Target, hydroxymyristoyl-ACP dehydratase from Halodesulfovibrio: MFNLTGTFTFPADEAALQDHFPDSPVIPGTLIIHSFVHALRTRMPEAMLSANRFRFKEFITPASYQYSIEQTPSGFSCTLFNKGRKAVTGRLDIQTRGDANG

Starting minibinder, 88 residues: GPRVRVYRKDGKVEISIDEVNLNTKEGIKLLEDLMNIAEELVFKMAGKPIPKELKPKTEEERKRLIENAKKYSDEEDYKTFLKILEEQ

The predicted pose of the binder on its target:
């Protein structure tokens, strides 16, 4: 069972979506999911993945955030931490090739 | 199949994304659309202006977002999203 931890850094220019709140820009949720996918595929480049039960509980601003990816029977459990709180949770589940054709 | 939900938990509005295929360009594009729909709903529900970056840039993009909202979100979220787009 493997466990991957680290830090995602989101630069301020990724937060252009928050033009109306220049002192509190927000990182797009798709960028957060893509960061998990990239980290996992660096270790397992052939993994066939689906995103399941991603929950975005807080707005994420430009900064560095700790993350974890923990192996589970069906795939991987992903967590992004904001000051110790689980700000984003979700799963990257492994799909078989038969499922990918379906 | 794919699903996006926006729901309330303890006075906060949360986004949930389910069953999106990340192995194809079509699945990745769908993820982007579903997140776009959900984020516009969250801004609207918070009473905040929707960032210009979330607004569709072309009629083709607008039609795609409407179709995906109809197909992959519940009826209440879909109707709210249509109202958001009509106000733009």
């Amino acid at each position: 069972m493997f466990n991957l931890t680290g830090t995602f850094t989101f630069p301020a220019d990724e937060a252009a979506l928050q033009d109306h709140f220049p002192d509190s820009p927000v990182i797009p949720g798709t960028l957060i999911i893509h960061s998990f996918v990239h980290a996992l595929r660096t270790r397992m480049p052939e993994a066939m993945l689906s995103a399941n039960r991603f929950r975005f509980k807080e707005f994420i601003t430009p900064a560095s955030y700790q993350y974890s990816i923990e192996q589970t029977p069906s795939g991987f459990s992903c967590t992004l931490f904001n000051k110790g709180r689980k700000a984003v949770t979700g799963r990257l589940d492994i799909q078989t090739r038969g499922d990918a054709n379906g | 199949g794919p699903r996006v939900r926006v729901y309330r938990k303890d006075g906060k509005v949360e986004i949930s994304i389910d069953e999106v295929n990340l192995n194809t360009k079509e699945g990745i594009k769908l993820l982007e659309d579903l997140m776009n729909i959900a984020e516009e709903l969250v801004f609207k529900m918070a009473g905040k202006p929707i960032p210009k970056e979330l607004k569709p840039k072309t009629e083709e993009e607008r039609k795609r977002l409407i179709e995906n909202a109809k197909k992959y979100s519940d009826e209440e979220d879909y109707k709210t999203f249509l109202k958001i787009l009509e106000e733009q």

All structures and binding outcomes here came from computed predictions of the interface, and none was measured in an experiment.

## Mutant 1: I17W, P49L

Binder I17, in strand 2, paired its backbone with target R53 and F54, while loop residue P49 rested against target F21. Predicted affinity fell sharply, and the starting design remained the baseline. W17 lost that pairing and met target A51 instead, L49 found no lasting partner, and binder I15 lost its backbone bond to target F56. The bulky indole probably disrupted the paired strands, though the edits were not separated.

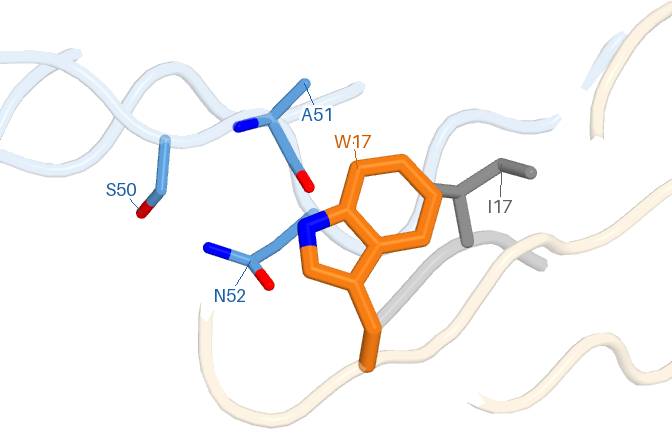
I17W near target S50, A51 and N52, with the old binder laid onto the new pose, the old side chain gray, the new one orange and target residues blue. Here and below, any dashes link polar atoms that lie close in one sampled model; a bond that most other predictions lack is treated as absent in the text.

## Mutant 2: A38G

A38, in binder helix 1, had no consistent contact with the target. Predicted affinity held steady, and the edit was not kept. Glycine made no contact either, and binder E32 came away from target T30 at no apparent cost.

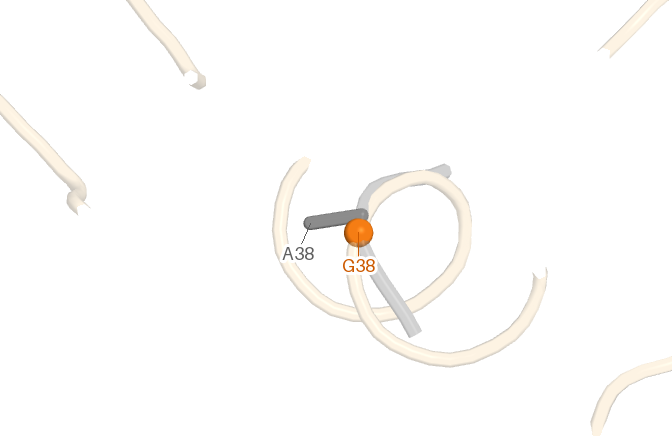
A38G, with no target residue close enough to be drawn.

## Mutant 3: L22R, E39T

Binder loop residue L22 lay against target L49, S50 and A51, its backbone bonding to target R41 and L49. E39, in helix 1, hydrogen-bonded to the backbone of target G29. The pair brought a large fall in predicted affinity and was dropped. The binder could no longer be placed reliably. Arginine may have been a poor fit for leucine's largely nonpolar site, but either edit could have contributed.

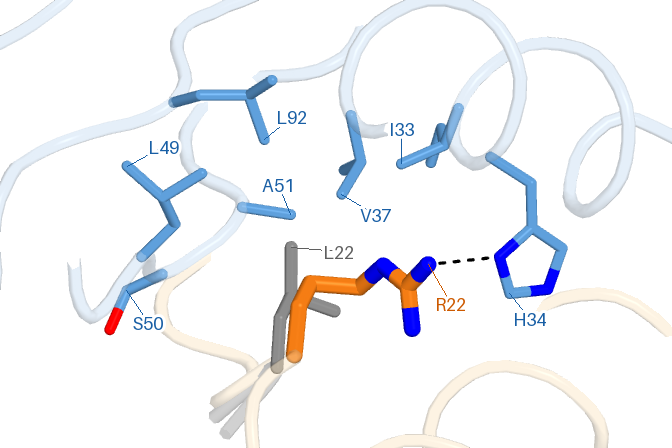
L22R with target I33, H34, V37, L49 and A51.

## Mutant 4: L31D

L31 reached from binder helix 1 to target I33. Predicted affinity fell steeply, so leucine stayed. Aspartate only grazed target T30, I33 and H34, and binder L22 lost its packing against target L49. A short, charged side chain probably gave up hydrophobic contact while being costly to strip of water.

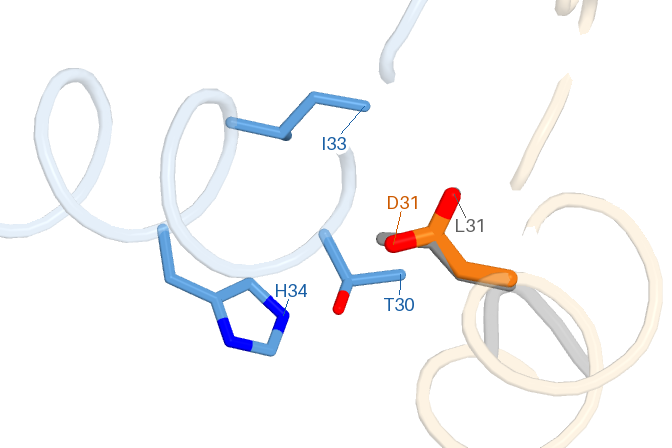
L31D with target T30, I33 and H34.

## Mutant 5: E39R, K48R

Binder E39 bonded to the backbone of target G29, whereas loop residue K48 had no regular partner. Predicted affinity was essentially unchanged, and the baseline stood. R39 brushed target F21, V26, I27 and G29, R48 skimmed target F59, and binder L31 gained contact with target T30. The G29 bond seemed dispensable in this combination.

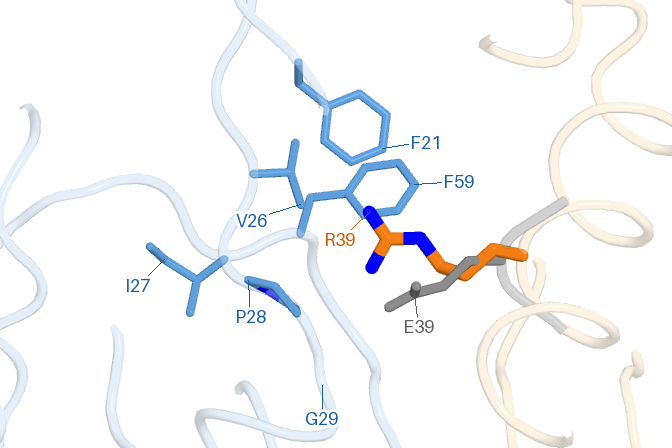
E39R with target F21, V26, I27 and G29.

## Mutant 6: E53W

Binder E53, in the loop after helix 1, touched target A16. Predicted affinity rose, and this mutant became the baseline. Tryptophan kept that contact and added target H20, F21 and P28. Its broad ring likely covered this patch of aromatic and proline side chains better than glutamate had.

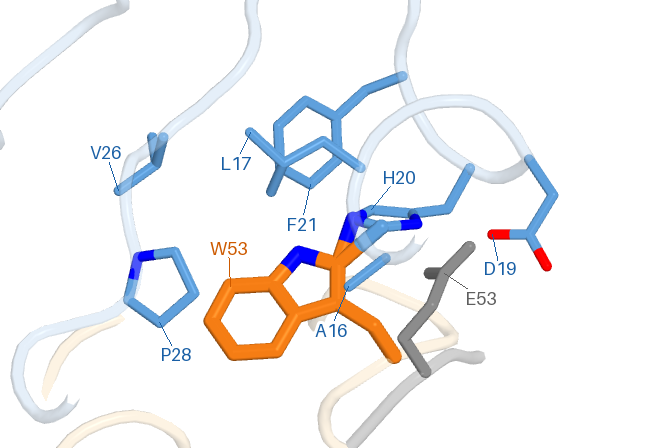
E53W with target A16, H20, F21 and P28.

## Mutant 7: K12W, N23F, F43I

Binder K12, in strand 2, grazed target K57 and E58. Loop residue N23 hydrogen-bonded to target R41, Q95 and the L49 backbone, and F43, in helix 1, lay against target V26 and F59. Predicted affinity stayed level, and none of the edits was kept.

W12 remained peripheral, F23 touched target M48 and Q95 without the hydrogen bonds, and I43 lost contact. Gains elsewhere, including a salt bridge from binder K52 to target D19, may have offset the losses.

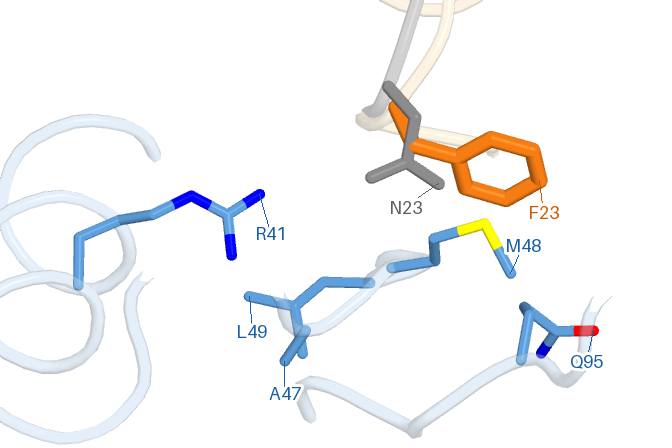
N23F with target R41, M48, L49 and Q95.

## Mutant 8: E32Y

E32, in binder helix 1, sat against target T30. No appreciable change in predicted affinity followed, and glutamate stayed. Tyrosine kept that contact and both packed against and hydrogen-bonded to target H34. The added contacts did not explain the flat result.

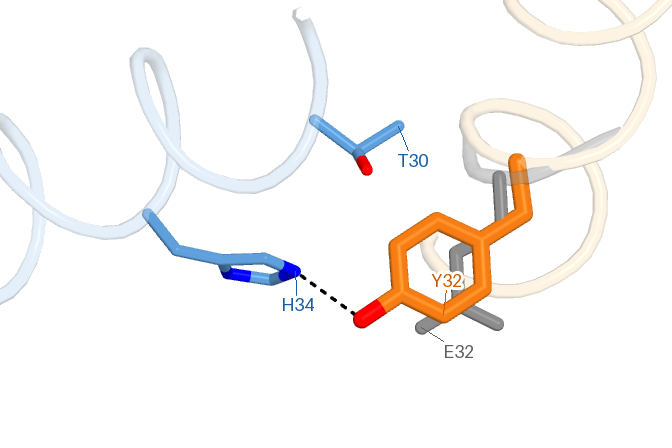
E32Y with target T30 and H34.

## Mutant 9: P51I

Binder loop residue P51 rested on target H20 and F21. Predicted affinity fell, and the edit was discarded. Isoleucine touched the same residues, while binder Y7 lost its hydrogen bond to target R55. Proline restricts the backbone, so its value may have lain in holding the loop's shape.

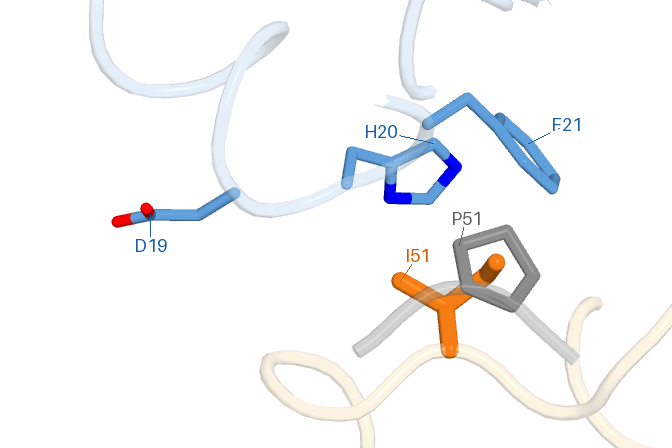
P51I with target D19, H20 and F21.

## Mutant 10: E19G, W53E

Binder E19, in strand 2, bonded through its backbone to target A51 and N52, and W53 covered target A16, H20, F21 and P28. Predicted affinity hardly moved, so the baseline retained E19 and W53. Glycine preserved the backbone bonds, and E53 hydrogen-bonded to target H20. That bond or the glycine may have compensated for the missing ring.

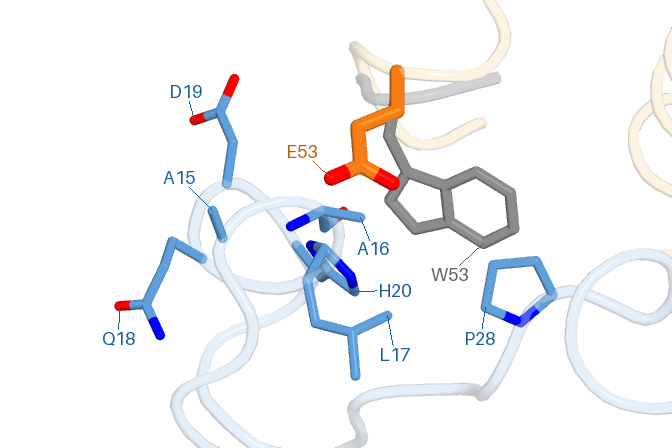
W53E with target A16, D19, H20 and P28.

## Mutant 11: I17L, N21L, F43Y

In binder strand 2, I17 paired with target R53 and F54, and N21 bonded to the backbone of target A100. Binder F43 touched target V26 and F59. The edits left predicted affinity about where it was and were not adopted.

L17 kept the pairing, L21 met target Q95, and Y43 held only target F59. Binder N23 traded its bonds to target R41 and Q95 for one to the A47 backbone. Leucine was probably close enough to isoleucine in size to leave the strand undisturbed.

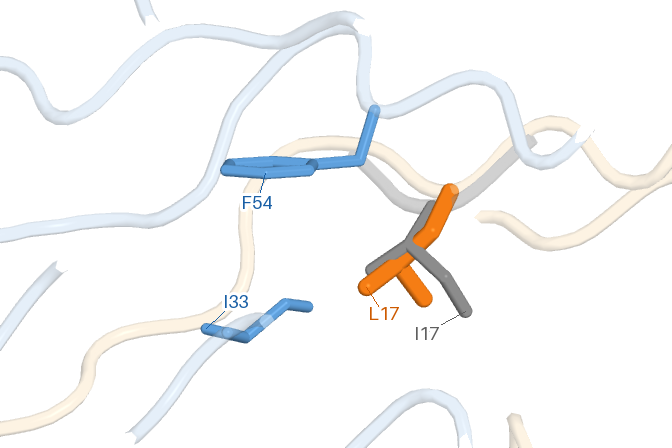
I17L with target I33 and F54.

## Mutant 12: T24V

Binder loop residue T24 made only glancing contact with target A100. Predicted affinity fell, leaving the baseline in place. Valine had no persistent partner, and the contacts offered little explanation. Threonine's hydroxyl may have helped organize the binder's own turn into helix 1.

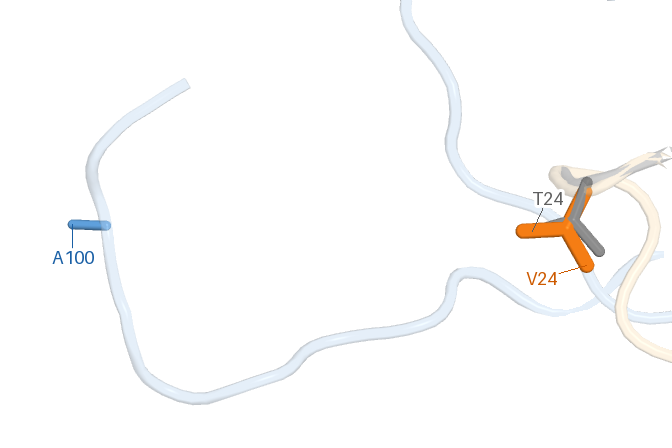
T24V with target A100.

## Mutant 13: S16E, K48R

S16, in binder strand 2, lightly touched target F54 and R55, and K48 leaned on target F59. Predicted affinity rose, and both edits entered the baseline. E16 lay along target R55 and formed a salt bridge with it, while binder Y7 lost its bond to that arginine. R48 simply kept lysine's contact. The new charge pair was the likelier cause, although S16E was not tested alone.

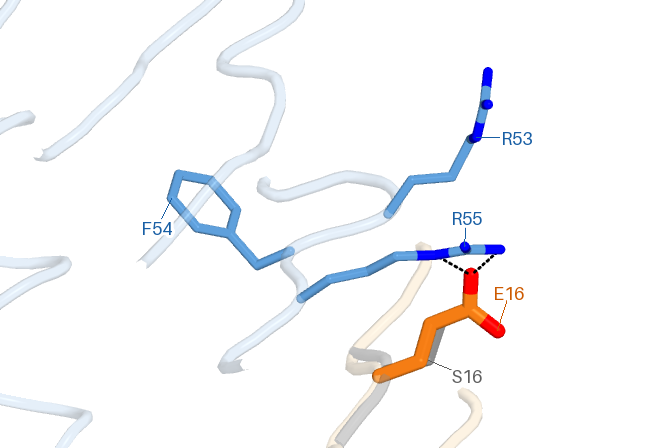
S16E with target R53, F54 and R55.

## Mutant 14: L31H, P49S

Binder L31 now nestled against target T30 and I33, while P49 had no stable contact. A large fall in predicted affinity ruled the pair out. H31 reached the same residues and S49 stayed free, but packing was lost between binder L22 and target L49, and between binder I28 and target H34. As with L31D, polarity at position 31 probably unsettled the nonpolar contact, though losing the proline may also have mattered.

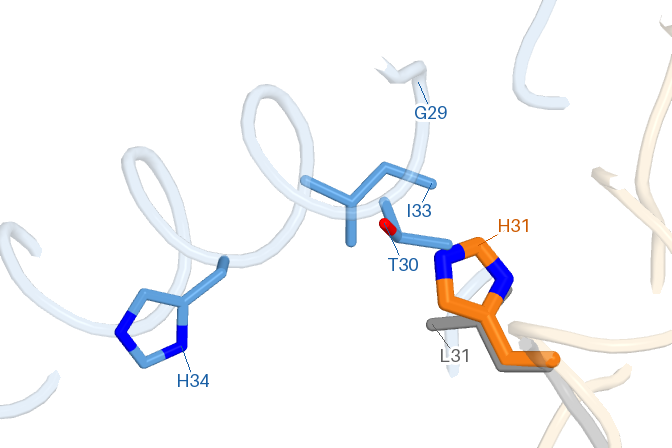
L31H with target G29, T30, I33 and H34.

## Mutant 15: K9N, K12H, E39N

Binder K9, in strand 1, had no regular target contact, K12 skimmed target K57 and E58, and E39 bonded to target G29. Predicted affinity fell, and the edits were set aside. N9 and H12 made no lasting contacts, and N39 merely brushed target F59. Binder F43, A46 and W53 lost contact with target V26, F59 and H20, respectively. This suggested a loosening of helix 1 and the following loop that could not be assigned to one edit.

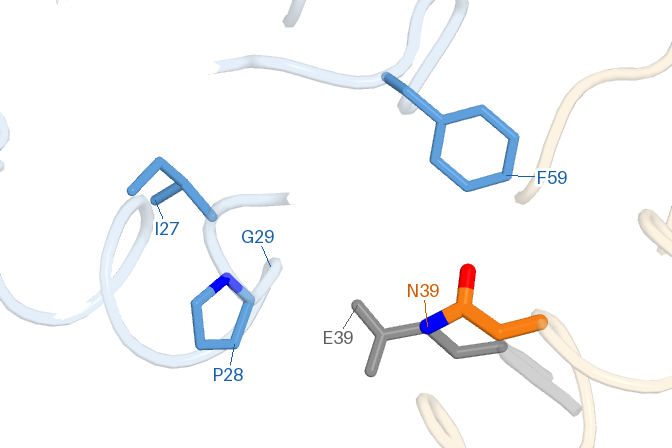
E39N with target I27, P28, G29 and F59.

## Mutant 16: E19G, V42A, W53E

Binder E19 made backbone bonds to target A51 and N52, V42 in helix 1 touched target F59, and W53 lay on target H20 and P28. Predicted affinity rose, making this the new baseline. G19 kept the bonds, A42 still reached target F59, and E53 rested against target H20.

E19G with W53E had been neutral in mutant 10, hinting that the smaller alanine let the helix settle more comfortably. The baseline had since gained E16 and R48, however, so the comparison did not isolate V42A.

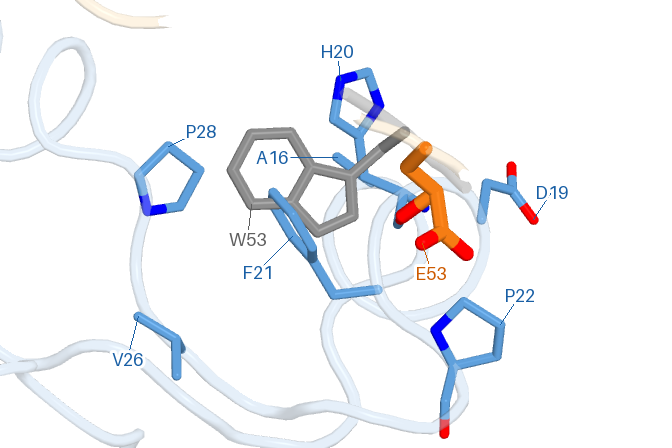
W53E with target A16, H20, F21 and P28.

## Mutant 17: L22E, E39K

Binder L22 lay along target L49, S50 and A51, and E39 bonded to the backbone of target G29. With both replaced, predicted affinity fell, and neither edit was retained. E22 kept the backbone pairing and hydrogen-bonded to target H34, but sat against nonpolar V37, L49 and A51. K39 touched target P28, while binder F43 and A46 came away from target V26 and F59. Partly burying a charge at position 22 was a plausible cost, consistent with mutant 3, although both mutants also altered position 39.

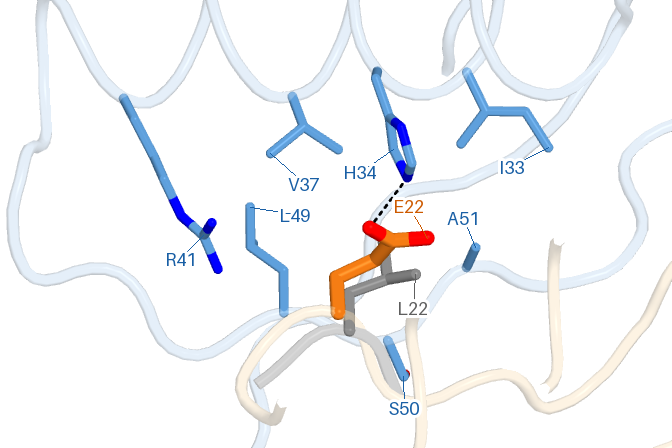
L22E with target H34, V37, R41, L49 and A51.

## Mutant 18: I17F

Binder I17 made backbone hydrogen bonds with target R53 and F54. The edit produced a fall in predicted affinity, so isoleucine stayed. Phenylalanine preserved the bonds and added packing against target I33 and F54, while binder N23 lost its packing against target L49. Taken with the leucine and tryptophan mutants, this suggested that aromatic rings crowded a site better suited to a medium aliphatic side chain.

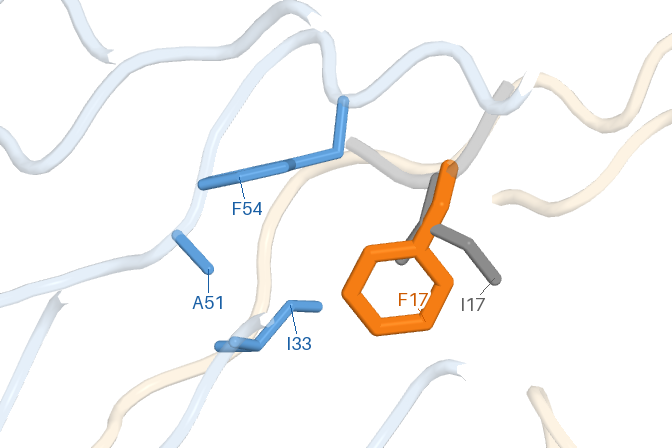
I17F with target I33, A51 and F54.

## Mutant 19: R48I

Binder loop residue R48 lay against target F59. Predicted affinity was about the same, and arginine was retained. Isoleucine made the same contact, suggesting that positive charge mattered little here and supporting E16 as the likelier contributor in mutant 13.

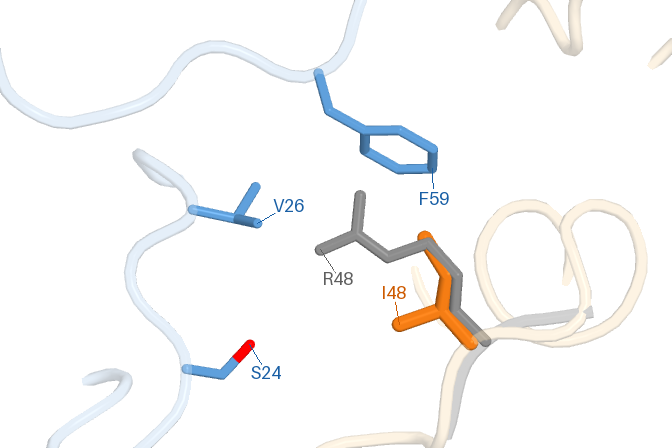
R48I with target S24, V26 and F59.

## The resulting design

The best design overall was mutant 16: GPRVRVYRKDGKVEIEIDGVNLNTKEGIKLLEDLMNIAEELAFKMAGRPIPKELKPKTEEERKRLIENAKKYSDEEDYKTFLKILEEQ

It carried S16E, E19G, V42A and K48R, with position 53 back at its original glutamate. Its predicted affinity was far above that of the start, and its interface was modelled with confidence.

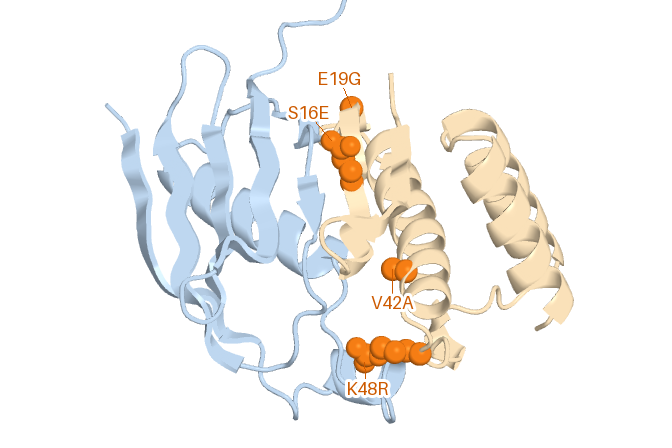
The whole final complex, with the target pale blue, the binder pale orange and side chains that differ from the start as orange spheres.

## What the target wanted

The predictions favored a binder whose residues 15 to 22 made backbone hydrogen bonds along target L49 to F56. Within that stretch, they preferred isoleucine or leucine at 17 and, apparently, glutamate at 16 opposite target R55 and leucine at 22. Position 19 bonded through its backbone and tolerated glycine.

In binder helix 1, leucine at 31 against target I33 was the clearest preference. M35 packed against target G29, T30 and F56 but was never varied. Binder A42, F43, A46 and R48 gathered around target F59, with a small residue sufficient at 42 and no charge needed at 48. In the binder's loops, T24 and P51 were favored, perhaps for shape. Tryptophan at 53 helped in one background, but the best design did without it.

The modelled results argued against aromatic bulk at binder position 17, polar residues at 31 and, less certainly, charge at 22. Extra contacts alone did not reliably raise predicted affinity, and the favored designs kept both the strand pairing and the nonpolar packing beside it.